Scientist: The target is a pyocin activator PrtN family protein from Psychrobacter, possibly just one domain of it. Our binder is an 84-residue minibinder.

Target sequence: MTDTNTESILIERYQYNPLIPLKLVADDYLPEIKWETLKERARKQDLPFPVVIGGSKNRSTYHVNVKSLARWIDKVSADADKDHLSMQA

Starting binder: SYSEEQEELFELLELAREYFEQGKVYYSMRLLIIVLSELRKAGASEEEVDALKAEVREFKRSGRYSSEEAERFFAEAERMIRRL

Predicted structure:
């Protein structure tokens, strides 16, 4: 039986690497935010998912854990479902 | 001497090059396509950008990742950034 949960979909999309470059995540899910702003928000942990910051002092790297991304996607989906049900009442 | 926009594109292109060197070709080519899309928005030739994007997409699909061809892609994108 094929596993179709959000995490499995994301793992396949991002080539079975659990740490996804922040720029790619943003291009897919937050396309309107400029790279410099993404980096600033990442350093403040002010994005809707945690950002793993690494690299050297001269060159930071920014990645998103696939599980964290999946949790965020599931949350926004659940919020939309709640809103939809409210409008059906 | 480069604008803020050119500096960001150079940074993303350098990141694409680094992922390629790590063997993370999917990440590299995705970043390169992003750089090319931004170049189109910034006023680079649509014909040149679209042609290179098509080559990069085919390279990504092919599974045969020649370093020489990837370096050509990076060099072409770099030239386009400098001309902005």
């Amino acid at each position: 039986m094929t596993d179709t949960n959000t995490e499995s979909i994301l793992i396949e999309r991002y080539q079975y690497n659990p740490l996804i470059p922040l720029k790619l995540v943003a291009d897919d899910y937050l396309p309107e935010i400029k790279w410099e702003t993404l980096k600033e928000r990442a350093r403040k942990q002010d994005l809707p998912f945690p950002v793993v910051i690494g690299g050297s002092k001269n060159r930071s790297t920014y990645h998103v854990n696939v599980k964290s991304l999946a949790r965020w996607i599931d949350k926004v989906s659940a919020d939309a479902d709640k809103d939809h049900l409210s409008m059906q009442a | 001497s480069y604008s803020e926009e050119q500096e960001e594109l150079f940074e993303l292109l350098e990141l694409a090059r680094e992922y390629f060197e790590q063997g993370k070709v999917y990440y590299s080519m995705r970043l390169l396509i992003i750089v090319l899309s931004e170049l189109r928005k910034a006023g680079a030739s649509e014909e040149e950008v679209d042609a290179l994007k098509a080559e990069v997409r085919e390279f990504k699909r092919s599974g045969r990742y020649s370093s020489e061809e990837a370096e050509r892609f990076f060099a072409e994108a770099e030239r386009m950034i400098r001309r902005l």

Where do they meet?

Colleague: The binder's first two helices cover a site that includes target Tyr14, Pro21, Leu24 and Trp35, with charged target residues such as Lys23, Asp27, Asp28 and Arg59 nearby. Every structure, gain, loss and tie here is a computational estimate, with nothing measured. Each step tests binder swaps against the incumbent, the best design so far.

Scientist: Take I34A first. Ile34, in the second helix, rests against target Lys23 and Asp27.

Colleague: The predicted effect is strongly negative. Alanine hardly reaches either residue, and contacts elsewhere go too, including binder Arg30's salt bridge to target Asp27. Isoleucine's bulk probably helps seat the helix.

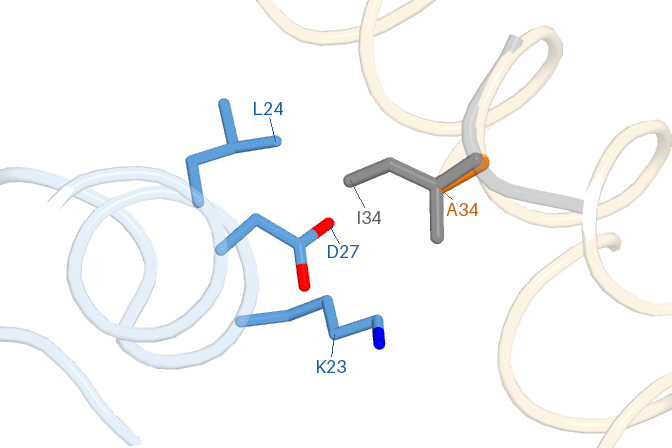
I34A beside target Lys23, Leu24 and Asp27, with the old side chain gray, the new one orange and target residues blue. Each close-up shows one of several predicted models, with close polar atoms joined by dashes; the description keeps to bonds found in a majority of the models.

Scientist: What about K24L? This loop lysine only grazes target Asn17.

Colleague: It ranks higher and becomes the incumbent. Leucine also just grazes Asn17, so local contacts don't explain the gain. Farther away, binder Lys41 forms a salt bridge with target Glu32, though binder Glu38 also approaches that like charge.

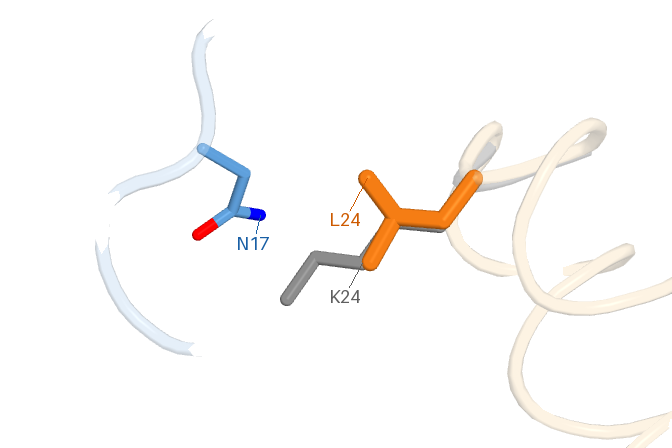
K24L near target Asn17.

Scientist: In the first helix, Glu18 makes a salt bridge with target Arg59. How does E18F fare?

Colleague: It scores below the incumbent. Phenylalanine merely brushes target Arg59 and Thr61, and binder Tyr26 loses contact with target Tyr14. A large hydrophobic ring may be ill suited to this polar spot.

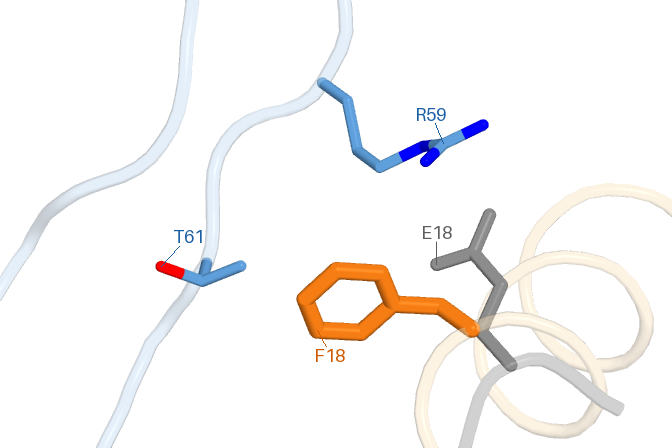
E18F with target Arg59 and Thr61.

Scientist: And Y19G next door? Tyr19 lies against target Pro21 and hydrogen-bonds to target His63.

Colleague: That is a much poorer predicted binder, with no reliable placement on the target. Glycine removes both ring and hydroxyl and can loosen a helix, any of which might contribute.

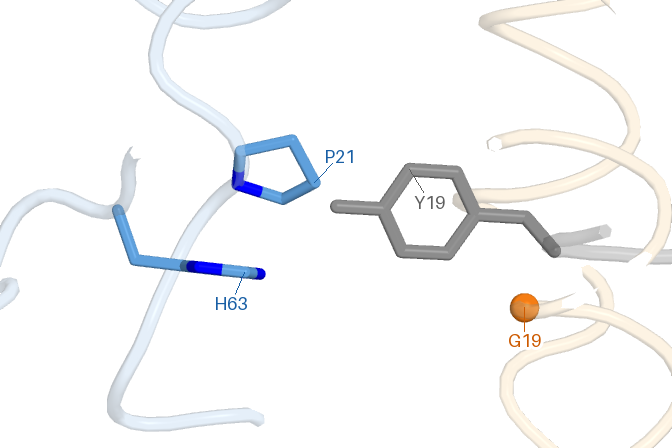
Y19G with target Pro21 and His63.

Scientist: Consider Y27F, in the second helix. Tyr27 touches target Tyr14, Asn17, Pro21 and Leu24, and hydrogen-bonds to the backbone of target Leu19.

Colleague: The predicted effect is positive, so Phe27 is carried forward. The ring keeps those packing partners without the hydrogen bond. In this largely nonpolar patch, the hydroxyl may cost more to strip of water than its bond repays.

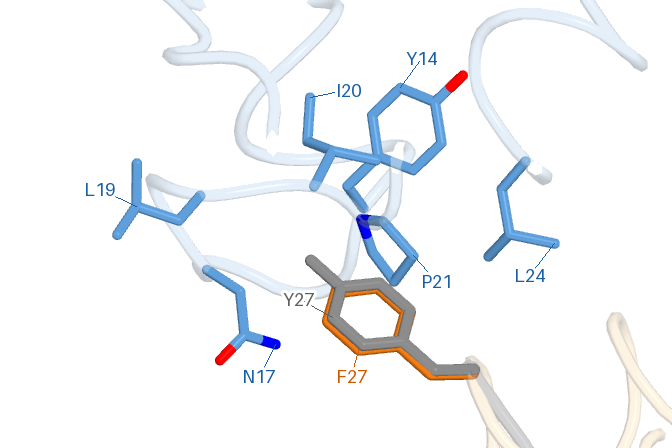
Y27F among target Tyr14, Asn17, Leu19, Pro21 and Leu24.

Scientist: Suppose we make L24Q, where the binder's leucine skims target Asn17.

Colleague: The ranking is essentially unchanged, and leucine stays. Glutamine adds a hydrogen bond to Asn17, but such a bond may simply replace one with water.

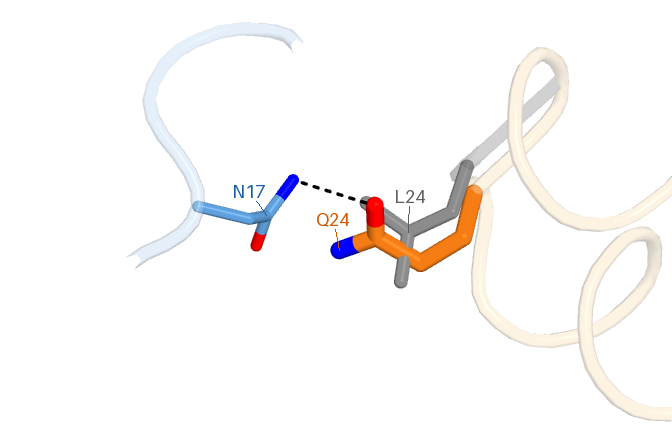
L24Q near target Asn17.

Scientist: Arg30, in the second helix, leans on target Leu24 and forms salt bridges with target Asp27 and Asp28. What does R30Y do?

Colleague: It ranks far lower. Tyrosine keeps the Leu24 contact and hydrogen-bonds to target Arg13 and Asp28, but both salt bridges vanish. Neutral hydrogen bonds seem a poor substitute for a positive charge facing paired carboxylates.

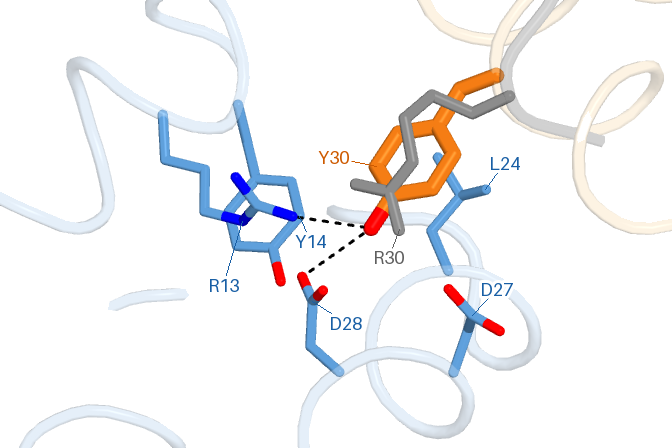
R30Y with target Arg13, Leu24, Asp27 and Asp28.

Scientist: How about F27W with K41L? Phe27 sits in the patch around target Pro21, and Lys41, farther along its helix, pairs with target Glu32.

Colleague: Together they are expected to hurt badly, and the complex has no dependable pose. Tryptophan could overfill the patch, and leucine cannot form a salt bridge, but their effects can't be separated.

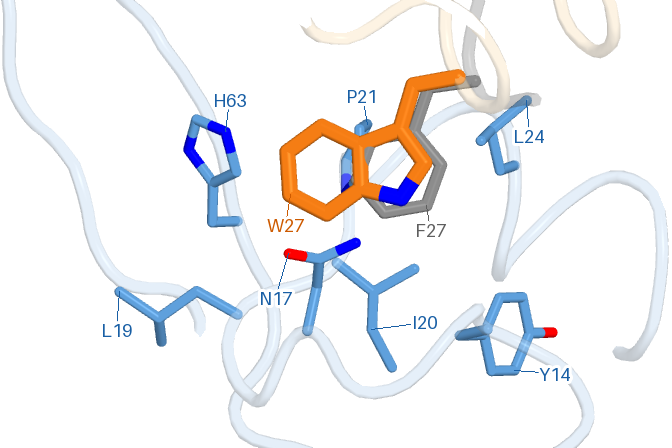
F27W among target Tyr14, Asn17, Pro21, Leu24 and His63.

Scientist: Then L24P with Y26R? Binder Leu24 grazes target Asn17, while Tyr26, in the second helix, lies against target Tyr14 and Gln15.

Colleague: The pair scores far below the incumbent. Proline still grazes Asn17, and arginine keeps Gln15 but loses Tyr14. Binder Glu11 also loses its hydrogen bond to target Trp35. The missing ring, a constrained loop, or both could be responsible.

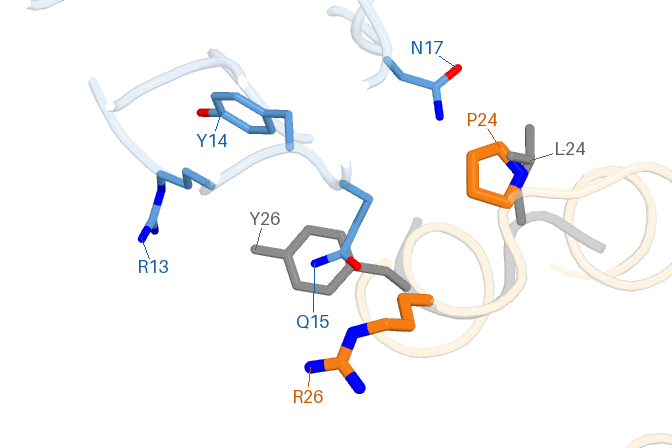
Y26R and L24P with target Arg13, Tyr14, Gln15 and Asn17.

Scientist: In the first helix, L9G comes with L15M. Leu9 has no consistent target partner, and Leu15 only just reaches target Trp35.

Colleague: This is a better predicted binder, and both swaps are kept. Gly9 remains out of contact, while Met15 settles against Trp35. Binder Glu38 and Lys41 no longer engage target Glu32. Flexible methionine may fit the indole ring better, though neither swap is tested alone.

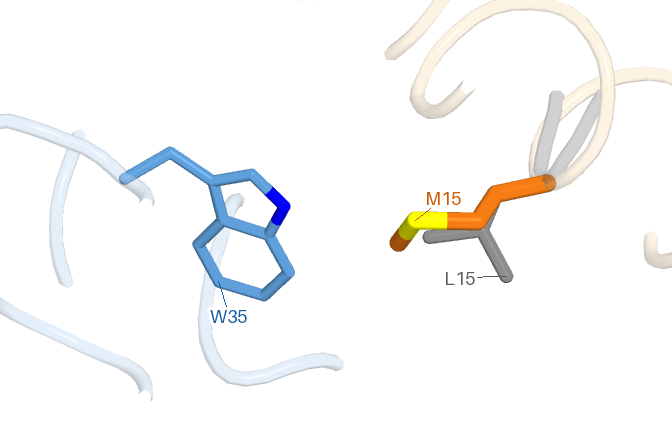
L15M beside target Trp35.

Scientist: What of E11V, in the same helix? Glu11 touches and hydrogen-bonds to target Trp35 and forms a salt bridge with target Lys39, but lies near the like charge of target Glu36.

Colleague: It is expected to hurt. Valine holds no lasting target contact, and binder Met15 slips off Trp35. Glutamate's reach and polar bonds apparently outweigh any repulsion.

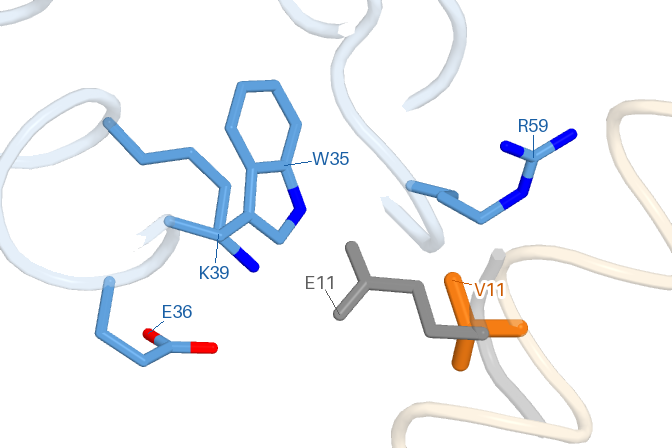
E11V with target Trp35, Glu36 and Lys39.

Scientist: And F27N? In the incumbent, Phe27 contacts target Tyr14, Asn17, Ile20, Pro21 and Leu24.

Colleague: The predicted effect is large and negative. Asparagine retains only Pro21. It is probably too small and polar to cover what the ring covers.

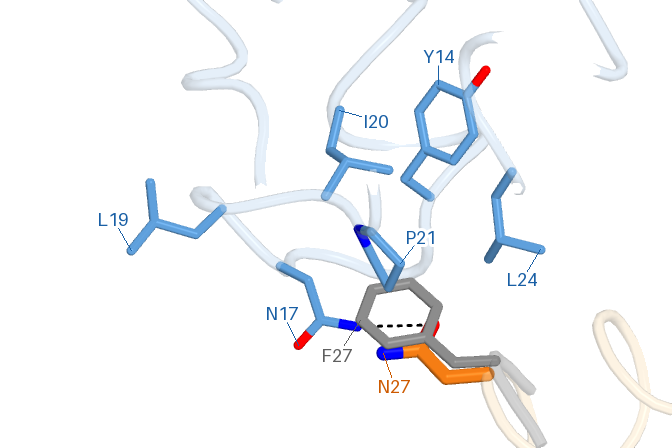
F27N among target Tyr14, Asn17, Ile20, Pro21 and Leu24.

Scientist: Glu14, in the first helix, is now only in glancing contact with target Arg59. Does E14Q matter?

Colleague: It scores about level, so glutamate remains. Glutamine makes the same faint contact, suggesting the charge contributes little here.

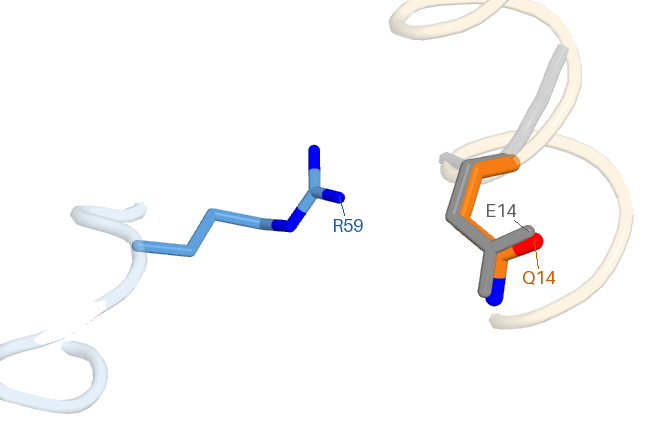
E14Q near target Arg59.

Scientist: Take L12Y with F27Y. Leu12, in the first helix, nestles against target Lys23 and Trp35, and Phe27 covers the patch around target Pro21.

Colleague: That design ranks much lower. Tyr12 keeps its partners and adds a hydrogen bond to Lys23. Tyr27 bonds to the backbone of target Asn17 and Leu19 but loses target Tyr14 and Ile20, and binder Glu8 leaves Trp35. The added bonds may come at the expense of fit. The earlier comparison at position 27 makes that tyrosine a suspect, but Tyr12 could share the blame.

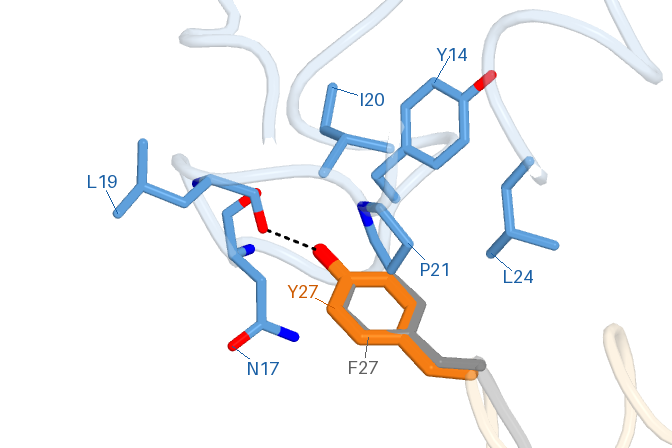
F27Y among target Tyr14, Asn17, Leu19, Ile20 and Pro21.

Scientist: What happens with E8M and Y26F? Glu8, in the first helix, rests on target Trp35. Tyr26 touches target Tyr14 and Gln15 and hydrogen-bonds to the backbone of target Arg13.

Colleague: The result is a poorer predicted binder. Both replacements keep the packing, but the backbone bond is gone. That hydroxyl may be useful, although the change at position 8 could also explain the drop.

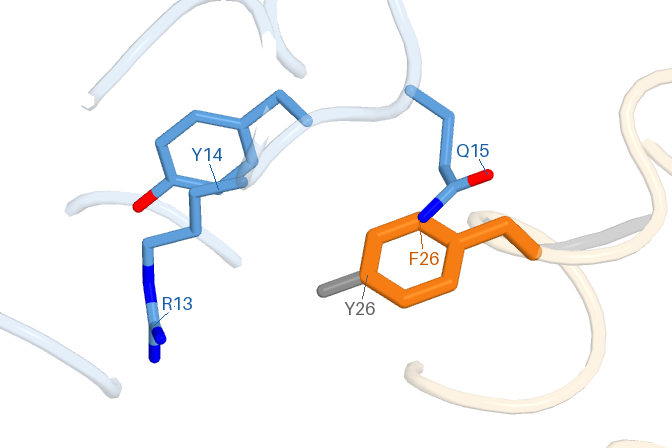
Y26F with target Arg13, Tyr14 and Gln15.

Scientist: And R30H? Arg30 still touches target Leu24 and bridges target Asp27 and Asp28, close to the like charge of target Arg13.

Colleague: It scores far below the incumbent. Histidine keeps only Leu24, and binder Phe27 loses target Tyr14. Being shorter and mostly neutral, histidine probably fails as tyrosine does, leaving the aspartates without a positive partner.

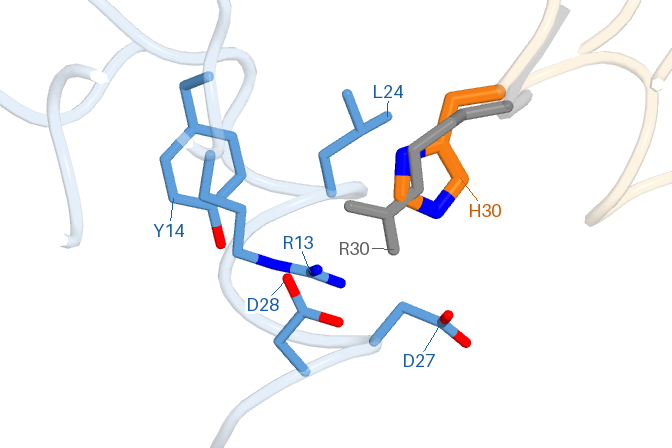
R30H with target Arg13, Tyr14, Leu24, Asp27 and Asp28.

Scientist: What about E18N, where glutamate pairs with target Arg59?

Colleague: The predicted effect is neutral, and Glu18 stays. Asparagine has no persistent target contact, so the salt bridge looks dispensable. Phenylalanine's penalty here more likely reflects its bulk or hydrophobicity.

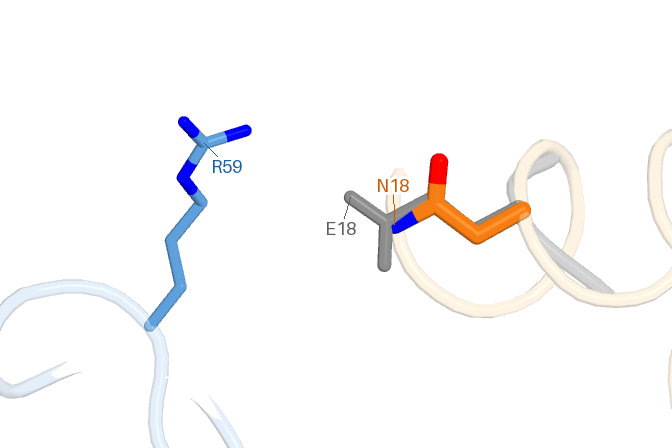
E18N near target Arg59.

Scientist: Which design comes out best overall?

Colleague: The one carrying L9G, L15M, K24L and Y27F. It ranks far higher than the start, and its interface is confidently predicted.

Final binder: SYSEEQEEGFELLEMAREYFEQGLVYFSMRLLIIVLSELRKAGASEEEVDALKAEVREFKRSGRYSSEEAERFFAEAERMIRRL

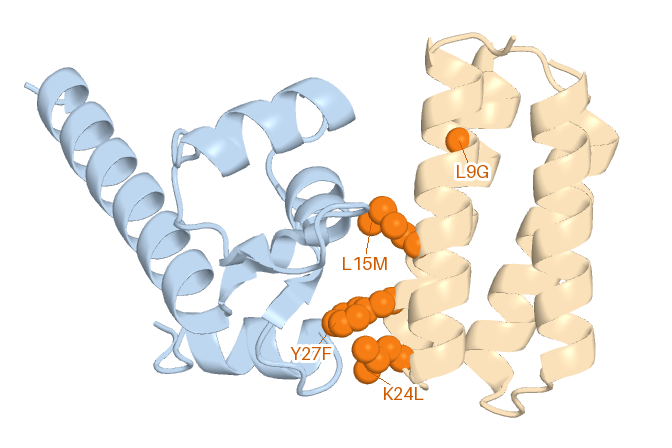
The final complex, with the target pale blue, the binder pale orange and side chains that differ from the start as orange spheres.

Scientist: So what does this target want from a binder?

Colleague: The predictions favor phenylalanine at binder position 27, covering the patch around target Pro21, and arginine at 30, facing target Asp27 and Asp28. They favor isoleucine's bulk at 34, tyrosine at 19 for target Pro21 and His63, and glutamate at 11 for target Trp35 and Lys39. Binder Leu12 and Met15 against target Trp35, and Tyr26 against target Tyr14, also look useful, though that evidence comes from paired swaps.

Binder positions 14, 18 and 24 tolerate neutral polar side chains. The predictions argue against shrinking 19 or 34, losing the charge at 30, or putting a polar side chain at 27, valine at 11 or phenylalanine at 18. Extra hydrogen bonds are not expected to make up for lost packing or the lost pairing with the target's aspartates.